# Fitting an antibody to a LysR family regulator

The surface this antibody Fv covers on its target, a LysR family regulatory protein from Enterobacteriaceae, spans helices, short strands and loops. It mixes hydrophobic side chains with charges of both signs.

Target: MDIRTLRYFVEVVRQQSFTRAAEKLFVTQPTISKMLKNLEDELNCTLLIRDGRKLLLTDTGRVVFERGLAILAEFRQLEAELSDINHLNKGVLRLGIPRWSAC

Starting antibody: VH: QVQLVQSGAEVKKPGASVKVSCKAFGYTPTYYEDHWVRQAPGQGLEWVGWINPNGDYTRYAQKFQGRVTMTRDTSISTAYMELSRLRSDDTAVYYCAREEYPEDEEITSWGQGTMVTVSS VL: DIQMTQSPSSVSASVGDRVTIACQASQYINNNLNWYQQRPGKAPQLLIYAVSKLASGVPSRFSGSGSGTDFTLTINSLQPEDFATYYCQQDDSTPVTFGGGTKLEIK

A model of the two together, with the target as the first chain:
């Protein structure tokens, strides 16, 4: 189980659609379906069931969804903090006032 | 391109049980549900229930609760429906149907049907 | 449970005719309405899904319309192969339910 797998699962739940999740994530719907199958096999539990067109979370699925949201948020925060550090190191113009070579 | 092949016709007495099999051949999608639908002679279609991909969740129409059990054996790509305490009004063709997910908002593959006759 | 009421129960028509079949749900089902065609002795085949979308290989003379609770299947310029029984079906929620069927017979 990794960040990509959690992102795929969370998006399916948000969209209530495998097809719309695939479109939003720029992958194929069979890729999403395979990912969900593999995730359920790894966890040895069912995360989603269908009631007609409605996707329902199992109790385990709710835990994975709620914890997945938190994990993804922390991962985005990590990326943002690293980007801020890199931006400050790479993109900061140093306007010095050298004594003589002030341009 | 999945093909669903069901077990042969059955003749049963009232009170008996029947177990119908549905085996998938060809390309099998990774994530799918199996539904069972029946049709009494000269009558319309009636949903019996479904079983989820992992085989650990089922839903049955209320009139079949307590008499039907749906299972699957993924190692041989086969789904089963067992109906117990048979009555004459259970005489019908029983279809398995698979809902596949690539573009899948509907049931897309049907078995050929299994005639179950319940007679005294 | 969502009841599906289909009318008429049968219709006689000639090749080239236009036929309309109605289907009414007992509650709002959004666009979660499918149409099936069943020839005698054969399994049903999907004809239309999501109210109006043609299944693969279905001729354009078939069309579906409607929303919410009221839906219509239209067959323009009937062909000999169109004489069959037609079922509407909701998949908004379980139990999945079907209309009573409309038998289309050659006049």
């Amino acid at each position: 189980m990794d960040i990509r797998t959690l992102r795929y699962f969370v998006e399916v739940v948000r969209q209530q659609s495998f097809t719309r999740a695939a479109e939003k994530l720029f992958v194929t719907q069979p890729t999403i379906s395979k990912m969900l199958k593999n995730l359920e096999d790894e966890l040895n539990c069912t995360l989603l069931i269908r009631d007609g067109r409605k996707l329902l979370l199992t109790d385990t699925g709710r835990v994975v969804f709620e914890r997945g949201l938190a994990i993804l948020a922390e991962f985005r925060q990590l990326e943002a903090e690293l980007s801020d550090i890199n931006h400050l190191n790479k993109g900061v113009l140093r306007l010095g006032i050298p004594r003589w070579s002030a341009c | 391109q999945v093909q669903l092949v069901q077990s042969g016709a059955e003749v049963k007495k009232p009170g008996a049980s029947v177990k119908v099999s549905c085996k998938a051949f060809g390309y099998t999608p990774t994530y799918y549900e199996d539904h069972w639908v029946r049709q009494a002679p000269g009558q319309g279609l009636e949903w019996v229930g479904w079983i989820n991909p992992n085989g650990d969740y089922t839903r049955y129409a209320q009139k079949f609760q307590g008499r039907v059990t749906m299972t699957r054996d993924t190692s041989i790509s086969t789904a089963y429906m067992e109906l117990s305490r048979l009555r004459s009004d259970d005489t019908a063709v029983y279809y398995c149907a698979r809902e596949e997910y690539p573009e899948d908002e509907e049931i897309t593959s049907w078995g050929q049907g299994t005639m179950v006759t319940v007679s005294s | 449970d969502i009841q599906m009421t289909q009318s008429p129960s049968s219709v006689s028509a000639s090749v080239g005719d236009r036929v309309t079949i109605a289907c009414q749900a007992s509650q709002y089902i959004n666009n979660n309405l499918n149409w099936y065609q069943q020839r005698p002795g054969k399994a049903p085949q999907l004809l239309i899904y999501a109210v109006s979308k043609l299944a693969s290989g279905v001729p354009s003379r078939f069309s579906g319309s409607g929303s919410g609770t009221d839906f219509t299947l239209t067959i323009n310029s009937l062909q000999p192969e169109d004489f069959a029984t037609y079922y509407c079906q909701q998949d908004d929620s379980t139990p999945v339910t079907f209309g009573g069927g409309t038998k289309l017979e050659i006049k």

Every structure here is computed rather than measured, as is every gain, loss or lack of change. Each mutant is compared with the reference, the best design so far. Antibody residues are marked HC (heavy chain) or LC (light chain) and numbered sequentially along each chain; unmarked residues belong to the target.

## HC E33Q

HC E33Q is predicted to improve binding. The glutamate forms a salt bridge with Arg50, whereas glutamine hydrogen-bonds to its backbone while still resting against it. Nearby, HC Trp50 gains a hydrogen bond to Asp51, although HC Glu99 loses its own bridge to Arg50. An amide can donate hydrogen bonds, which may suit this spot better than a charge. This mutant becomes the reference.

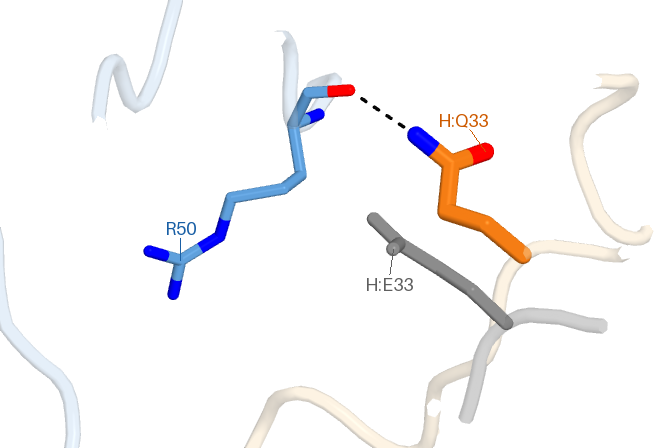
HC E33Q beside Arg50, with the old side chain gray, the new one orange and the target blue. In every panel, a dashed line is a polar contact in that particular model; the discussion ignores those that don't recur across predictions.

## HC R59K, HC E103D and LC T94I

Together, HC R59K, HC E103D and LC T94I are expected to hurt. HC Asp103 gains hydrogen bonds around Ser17 and Thr19. At Asp51, however, HC Lys59 keeps only the salt bridge, and LC Ile94 cannot supply threonine's hydrogen bond. LC Asp91 also loses its bridge to Arg53, so the losses may outweigh the gains.

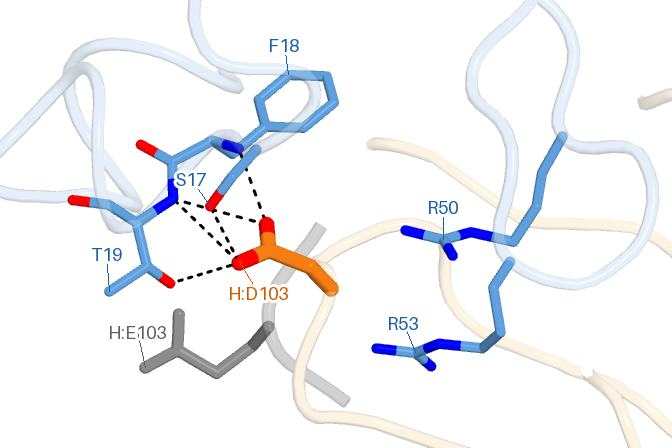
HC E103D near Ser17, Phe18 and Thr19, with the old binder overlaid on the new pose.

## HC Y57R and LC D92K

Pairing HC Y57R with LC D92K is predicted to destabilize the complex severely. In the reference, HC Tyr57 lies against Thr46, Ile49 and Thr58, and LC Asp92 shares a backbone hydrogen bond with Arg53. The mutant cannot be placed reliably on the target, so lost ring packing and charge repulsion are only possible causes.

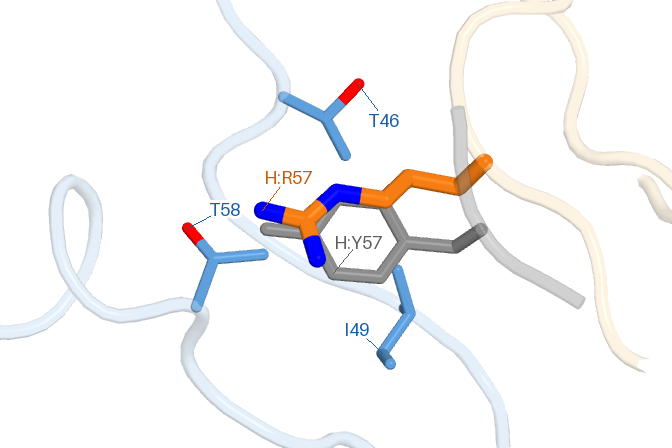
HC Y57R with Thr46, Ile49 and Thr58.

## HC T30L

HC T30L leaves predicted binding about the same. Leucine settles against Ser33, Lys34 and Lys37, which threonine only grazes. More contact with this polar stretch of helix brings no evident benefit, and threonine stays.

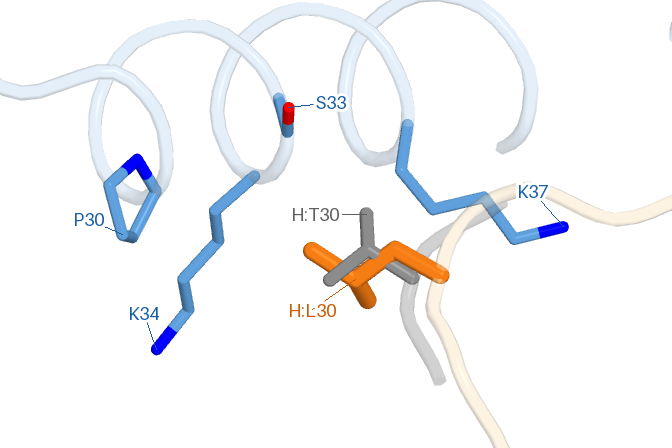
HC T30L beside Ser33, Lys34 and Lys37.

## LC S93T

LC S93T is expected to neither help nor hurt. Serine only brushes Gly52 and threonine finds no lasting partner, suggesting a peripheral position. The reference is unchanged.

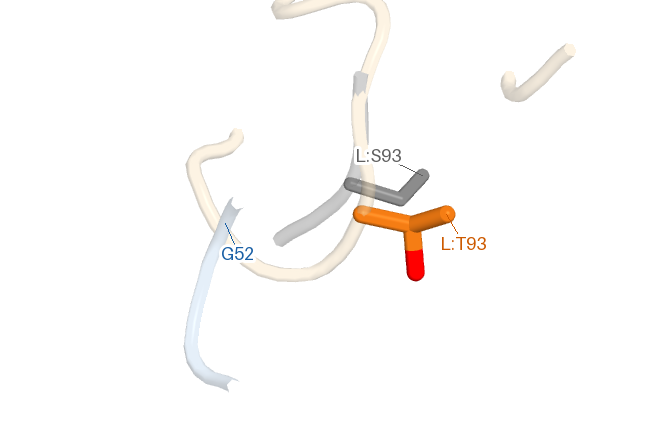
LC S93T near Gly52.

## HC Q33P and HC E105M

HC Q33P with HC E105M is predicted to diminish binding sharply, and no dependable bound arrangement emerges. Proline cannot reproduce the hydrogen bond from HC Gln33 to Arg50 and may distort the backbone. HC Glu105 has no stable target contact to lose, making proline the likelier culprit, though the pair does not isolate it.

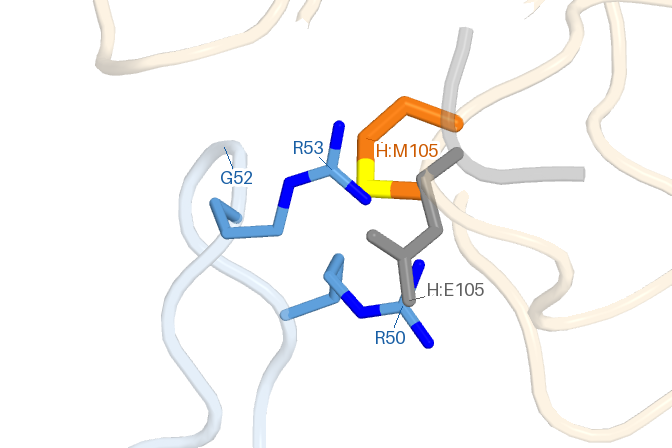
HC E105M with Arg50, Gly52 and Arg53.

## HC Y101F

The predicted effect of HC Y101F is neutral. The ring stays against Arg50 and now also meets Leu55, so the hydroxyl appears dispensable. The reference keeps tyrosine.

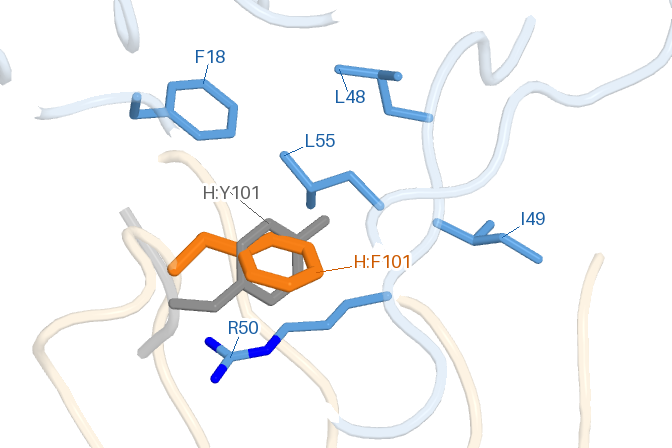
HC Y101F among Phe18, Arg50 and Leu55.

## HC P53Y and HC E99D

Combining HC P53Y and HC E99D is predicted to stabilize the complex. Neither old residue holds a steady target contact. Now HC Tyr53 leans on Lys37 and hydrogen-bonds to Glu40, while the shorter acid, HC Asp99, forms a salt bridge with Arg50. Either could account for the gain, and both enter the reference.

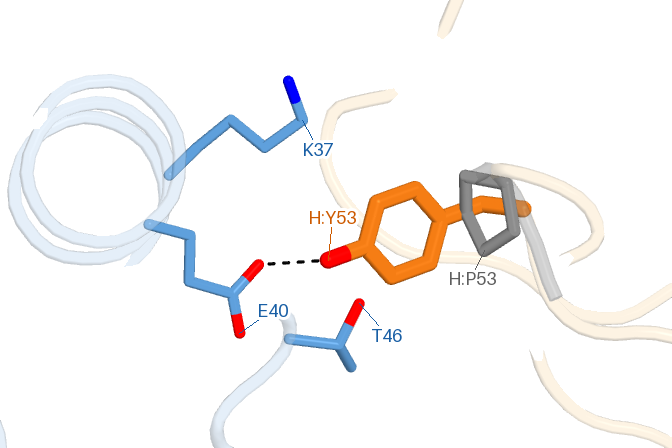
HC P53Y beside Lys37, Glu40 and Thr46.

## HC Y31L, LC D91W and LC T94R

The mutant carrying HC Y31L, LC D91W and LC T94R is predicted to impair binding. Leucine gives up tyrosine's hydrogen bonds to Glu40 and the backbone of Leu36 and Lys37. LC Trp91 loses aspartate's salt bridge and backbone bond to Arg53. LC Arg94 pairs with Asp51 but brings positive charge close to Arg50. Any of the three could contribute, and none is kept.

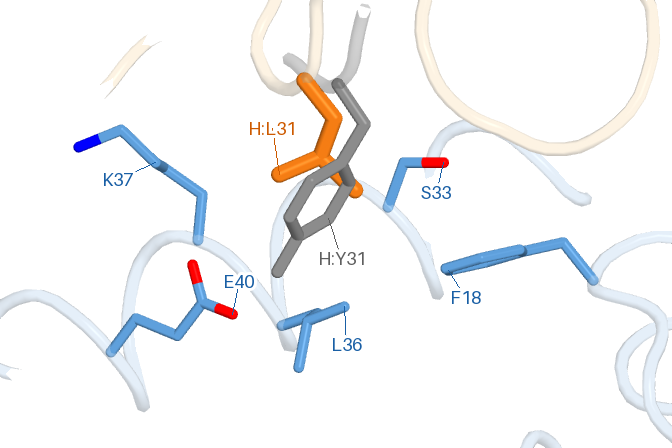
HC Y31L with Phe18, Ser33, Leu36, Lys37 and Glu40.

## HC N54R, HC Y101F and HC E103T

As a set, HC N54R, HC Y101F and HC E103T are predicted to boost binding. Where asparagine hydrogen-bonds to Thr46, the longer HC Arg54 reaches Asp41 for a salt bridge, bonds to Asn44 and lies along the loop through Thr46. HC Phe101 keeps its packing but loses a backbone bond to Arg50, and HC Thr103 gives up a hydrogen bond to Gln29. Arginine is the most plausible contributor, though it is not tested alone. All three are carried forward.

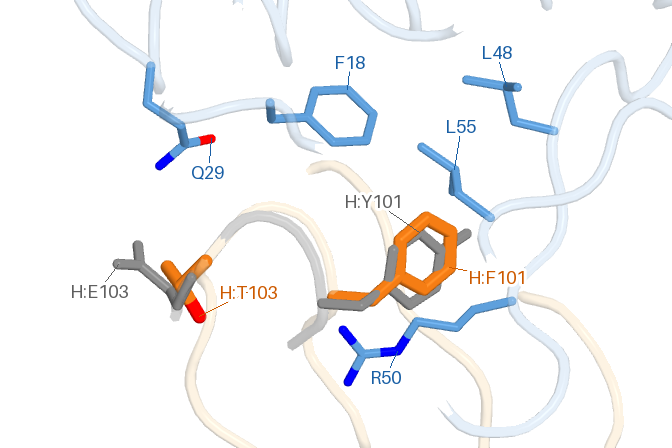
HC Y101F and HC E103T near Phe18, Gln29, Arg50 and Leu55.

## HC E106P

HC E106P makes little predicted difference. Glutamate forms salt bridges with Arg50 and Arg53, while proline hardly reaches Arg53. The contacts do not explain why this loss is tolerated, and glutamate remains.

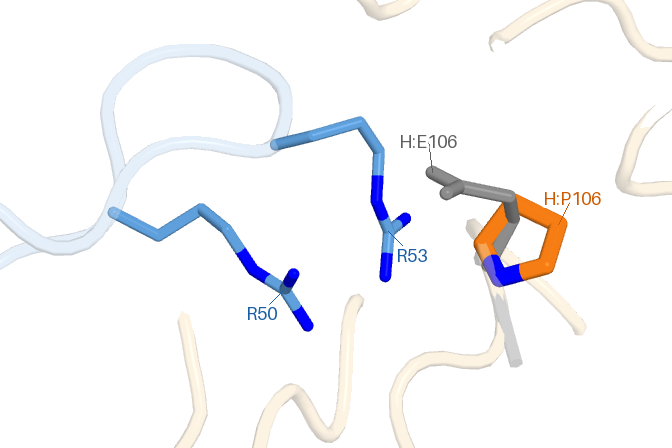
HC E106P beside Arg50 and Arg53.

## HC Q33E

The reversion HC Q33E is expected to hurt. It restores the salt bridge with Arg50 but removes both the bond to that residue's backbone and the one from HC Trp50 to Asp51. This mirrors the first mutant, supporting the idea that the amide fits the local network better. Glutamine stays.

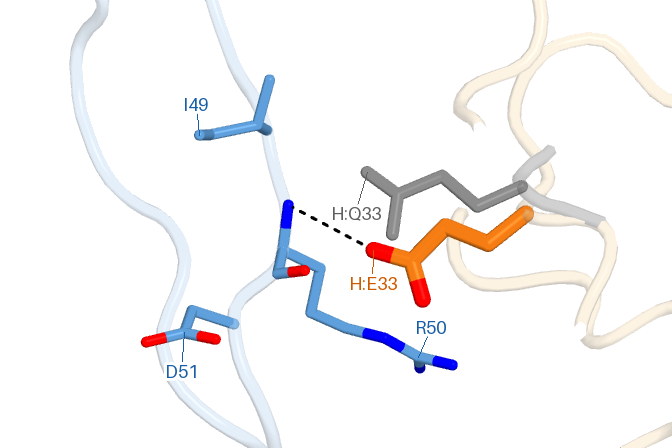
HC Q33E with Ile49, Arg50 and Asp51.

## HC W50E

HC W50E is predicted to destabilize the complex. Tryptophan covers Ile49 and donates a hydrogen bond to Asp51, and glutamate does neither. HC Tyr57 and LC Thr94 also lose packing, so the large ring may help seat its neighbours. It is retained.

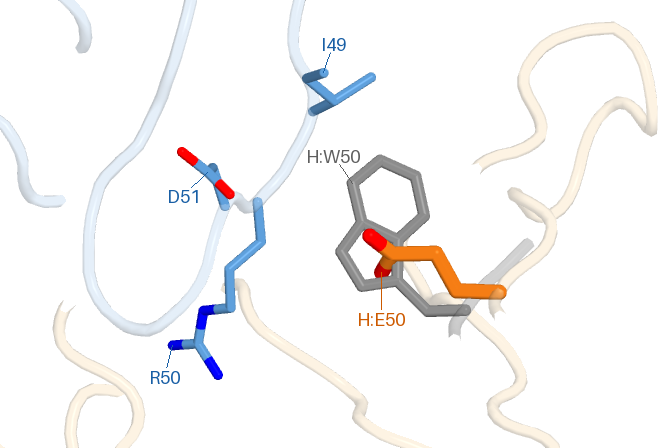
HC W50E near Ile49, Arg50 and Asp51.

## HC Y57F, HC F101L and HC E106M

With HC Y57F, HC F101L and HC E106M, predicted binding holds level. HC Phe57 touches the same residues as tyrosine, and HC Leu101 keeps Arg50 and Leu55 while trading Phe18 for Ile49. HC Met106 forfeits the salt bridges. Hydrophobic packing seems sufficient at the first two positions, but the reference stands.

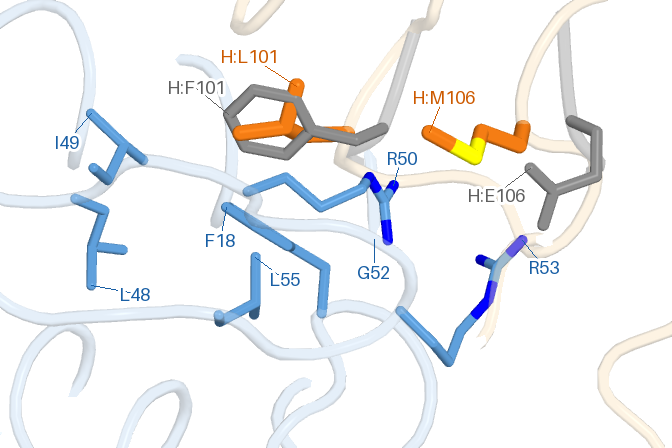
HC F101L and HC E106M among Phe18, Ile49, Arg50, Arg53 and Leu55.

## HC P102A, HC I107K and LC T94S

No clear change is expected from HC P102A, HC I107K and LC T94S. HC Ala102 packs less widely than proline but adds a backbone bond to Gln29, and neither residue at HC 107 engages the target. Asp51 loses its hydrogen bonds from LC 94 and HC Trp50, so the tryptophan's bond alone probably cannot explain the earlier results. None is adopted.

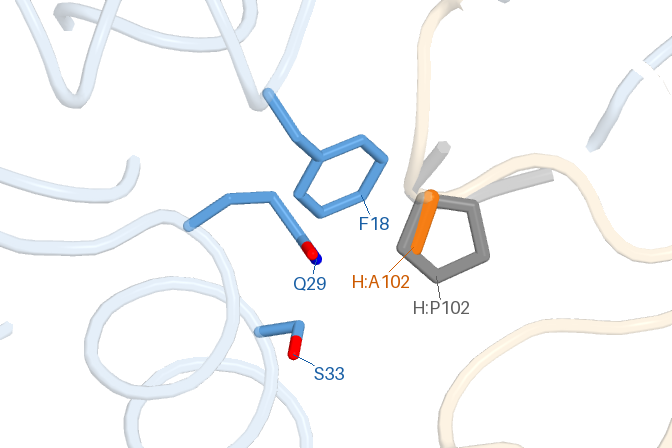
HC P102A beside Phe18, Gln29 and Ser33.

## HC Q33E and HC R54H

HC Q33E plus HC R54H is predicted to impair binding greatly. Glutamate again swaps the backbone bond to Arg50 for a salt bridge. Histidine bonds to Glu40 but loses Asp41 and Asn44, while HC Asn52 and HC Arg59 lose their links to Thr46 and Asp51. The drop exceeds that of HC Q33E alone, suggesting that arginine's reach and charge matter.

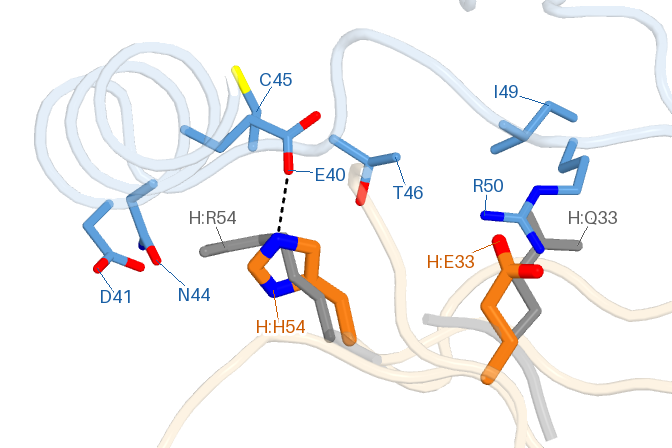
HC R54H and HC Q33E with Glu40, Asp41, Asn44, Thr46 and Arg50.

## HC P29S and LC T94S

HC P29S and LC T94S are predicted to leave the complex about as stable as before. HC Ser29 skims Lys34 and Lys37, where proline has no steady contact. LC Ser94 loses threonine's packing but here keeps the hydrogen bond to Asp51. Neither is carried forward.

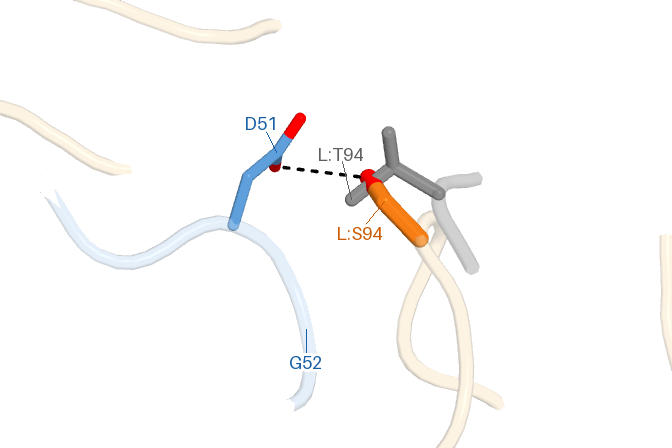
LC T94S beside Asp51 and Gly52.

## The resulting design

The best design carries HC E33Q, P53Y, N54R, E99D, Y101F and E103T, with an unchanged light chain. It is predicted to bind far better than the starting antibody, and its interface is modelled with confidence.

Final antibody: VH: QVQLVQSGAEVKKPGASVKVSCKAFGYTPTYYQDHWVRQAPGQGLEWVGWINYRGDYTRYAQKFQGRVTMTRDTSISTAYMELSRLRSDDTAVYYCARDEFPTDEEITSWGQGTMVTVSS VL: DIQMTQSPSSVSASVGDRVTIACQASQYINNNLNWYQQRPGKAPQLLIYAVSKLASGVPSRFSGSGSGTDFTLTINSLQPEDFATYYCQQDDSTPVTFGGGTKLEIK

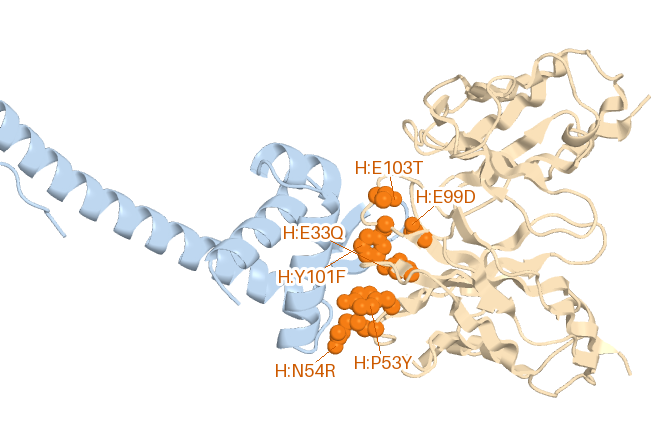
The whole final complex, with the target pale blue, the binder pale orange and side chains that differ from the start as orange spheres.

## What this target wants

Along the strand holding Ile49, Arg50 and Asp51, the predictions favor a neutral amide at HC 33, tryptophan at HC 50 and an aromatic ring at HC 57. In the favored design, HC Asp99 pairs with Arg50, HC Arg59 and LC Thr94 hold Asp51, and LC Asp91 meets the backbone of Arg53.

On the helix running through Lys37, Glu40 and Asp41, they favor side chains that both pack and hydrogen-bond: tyrosines at HC 31 and 53, and arginine at HC 54. That evidence comes from combined substitutions. HC 101 appears to accept several bulky, largely hydrophobic residues.

The predictions argue against acids at HC 33 or 50, even with Arg50 nearby, and more tentatively against proline at HC 33 or positive charge at HC 57 and LC 92. An extra salt bridge is worth little here if it displaces a well-fitted set of hydrogen bonds and packing contacts.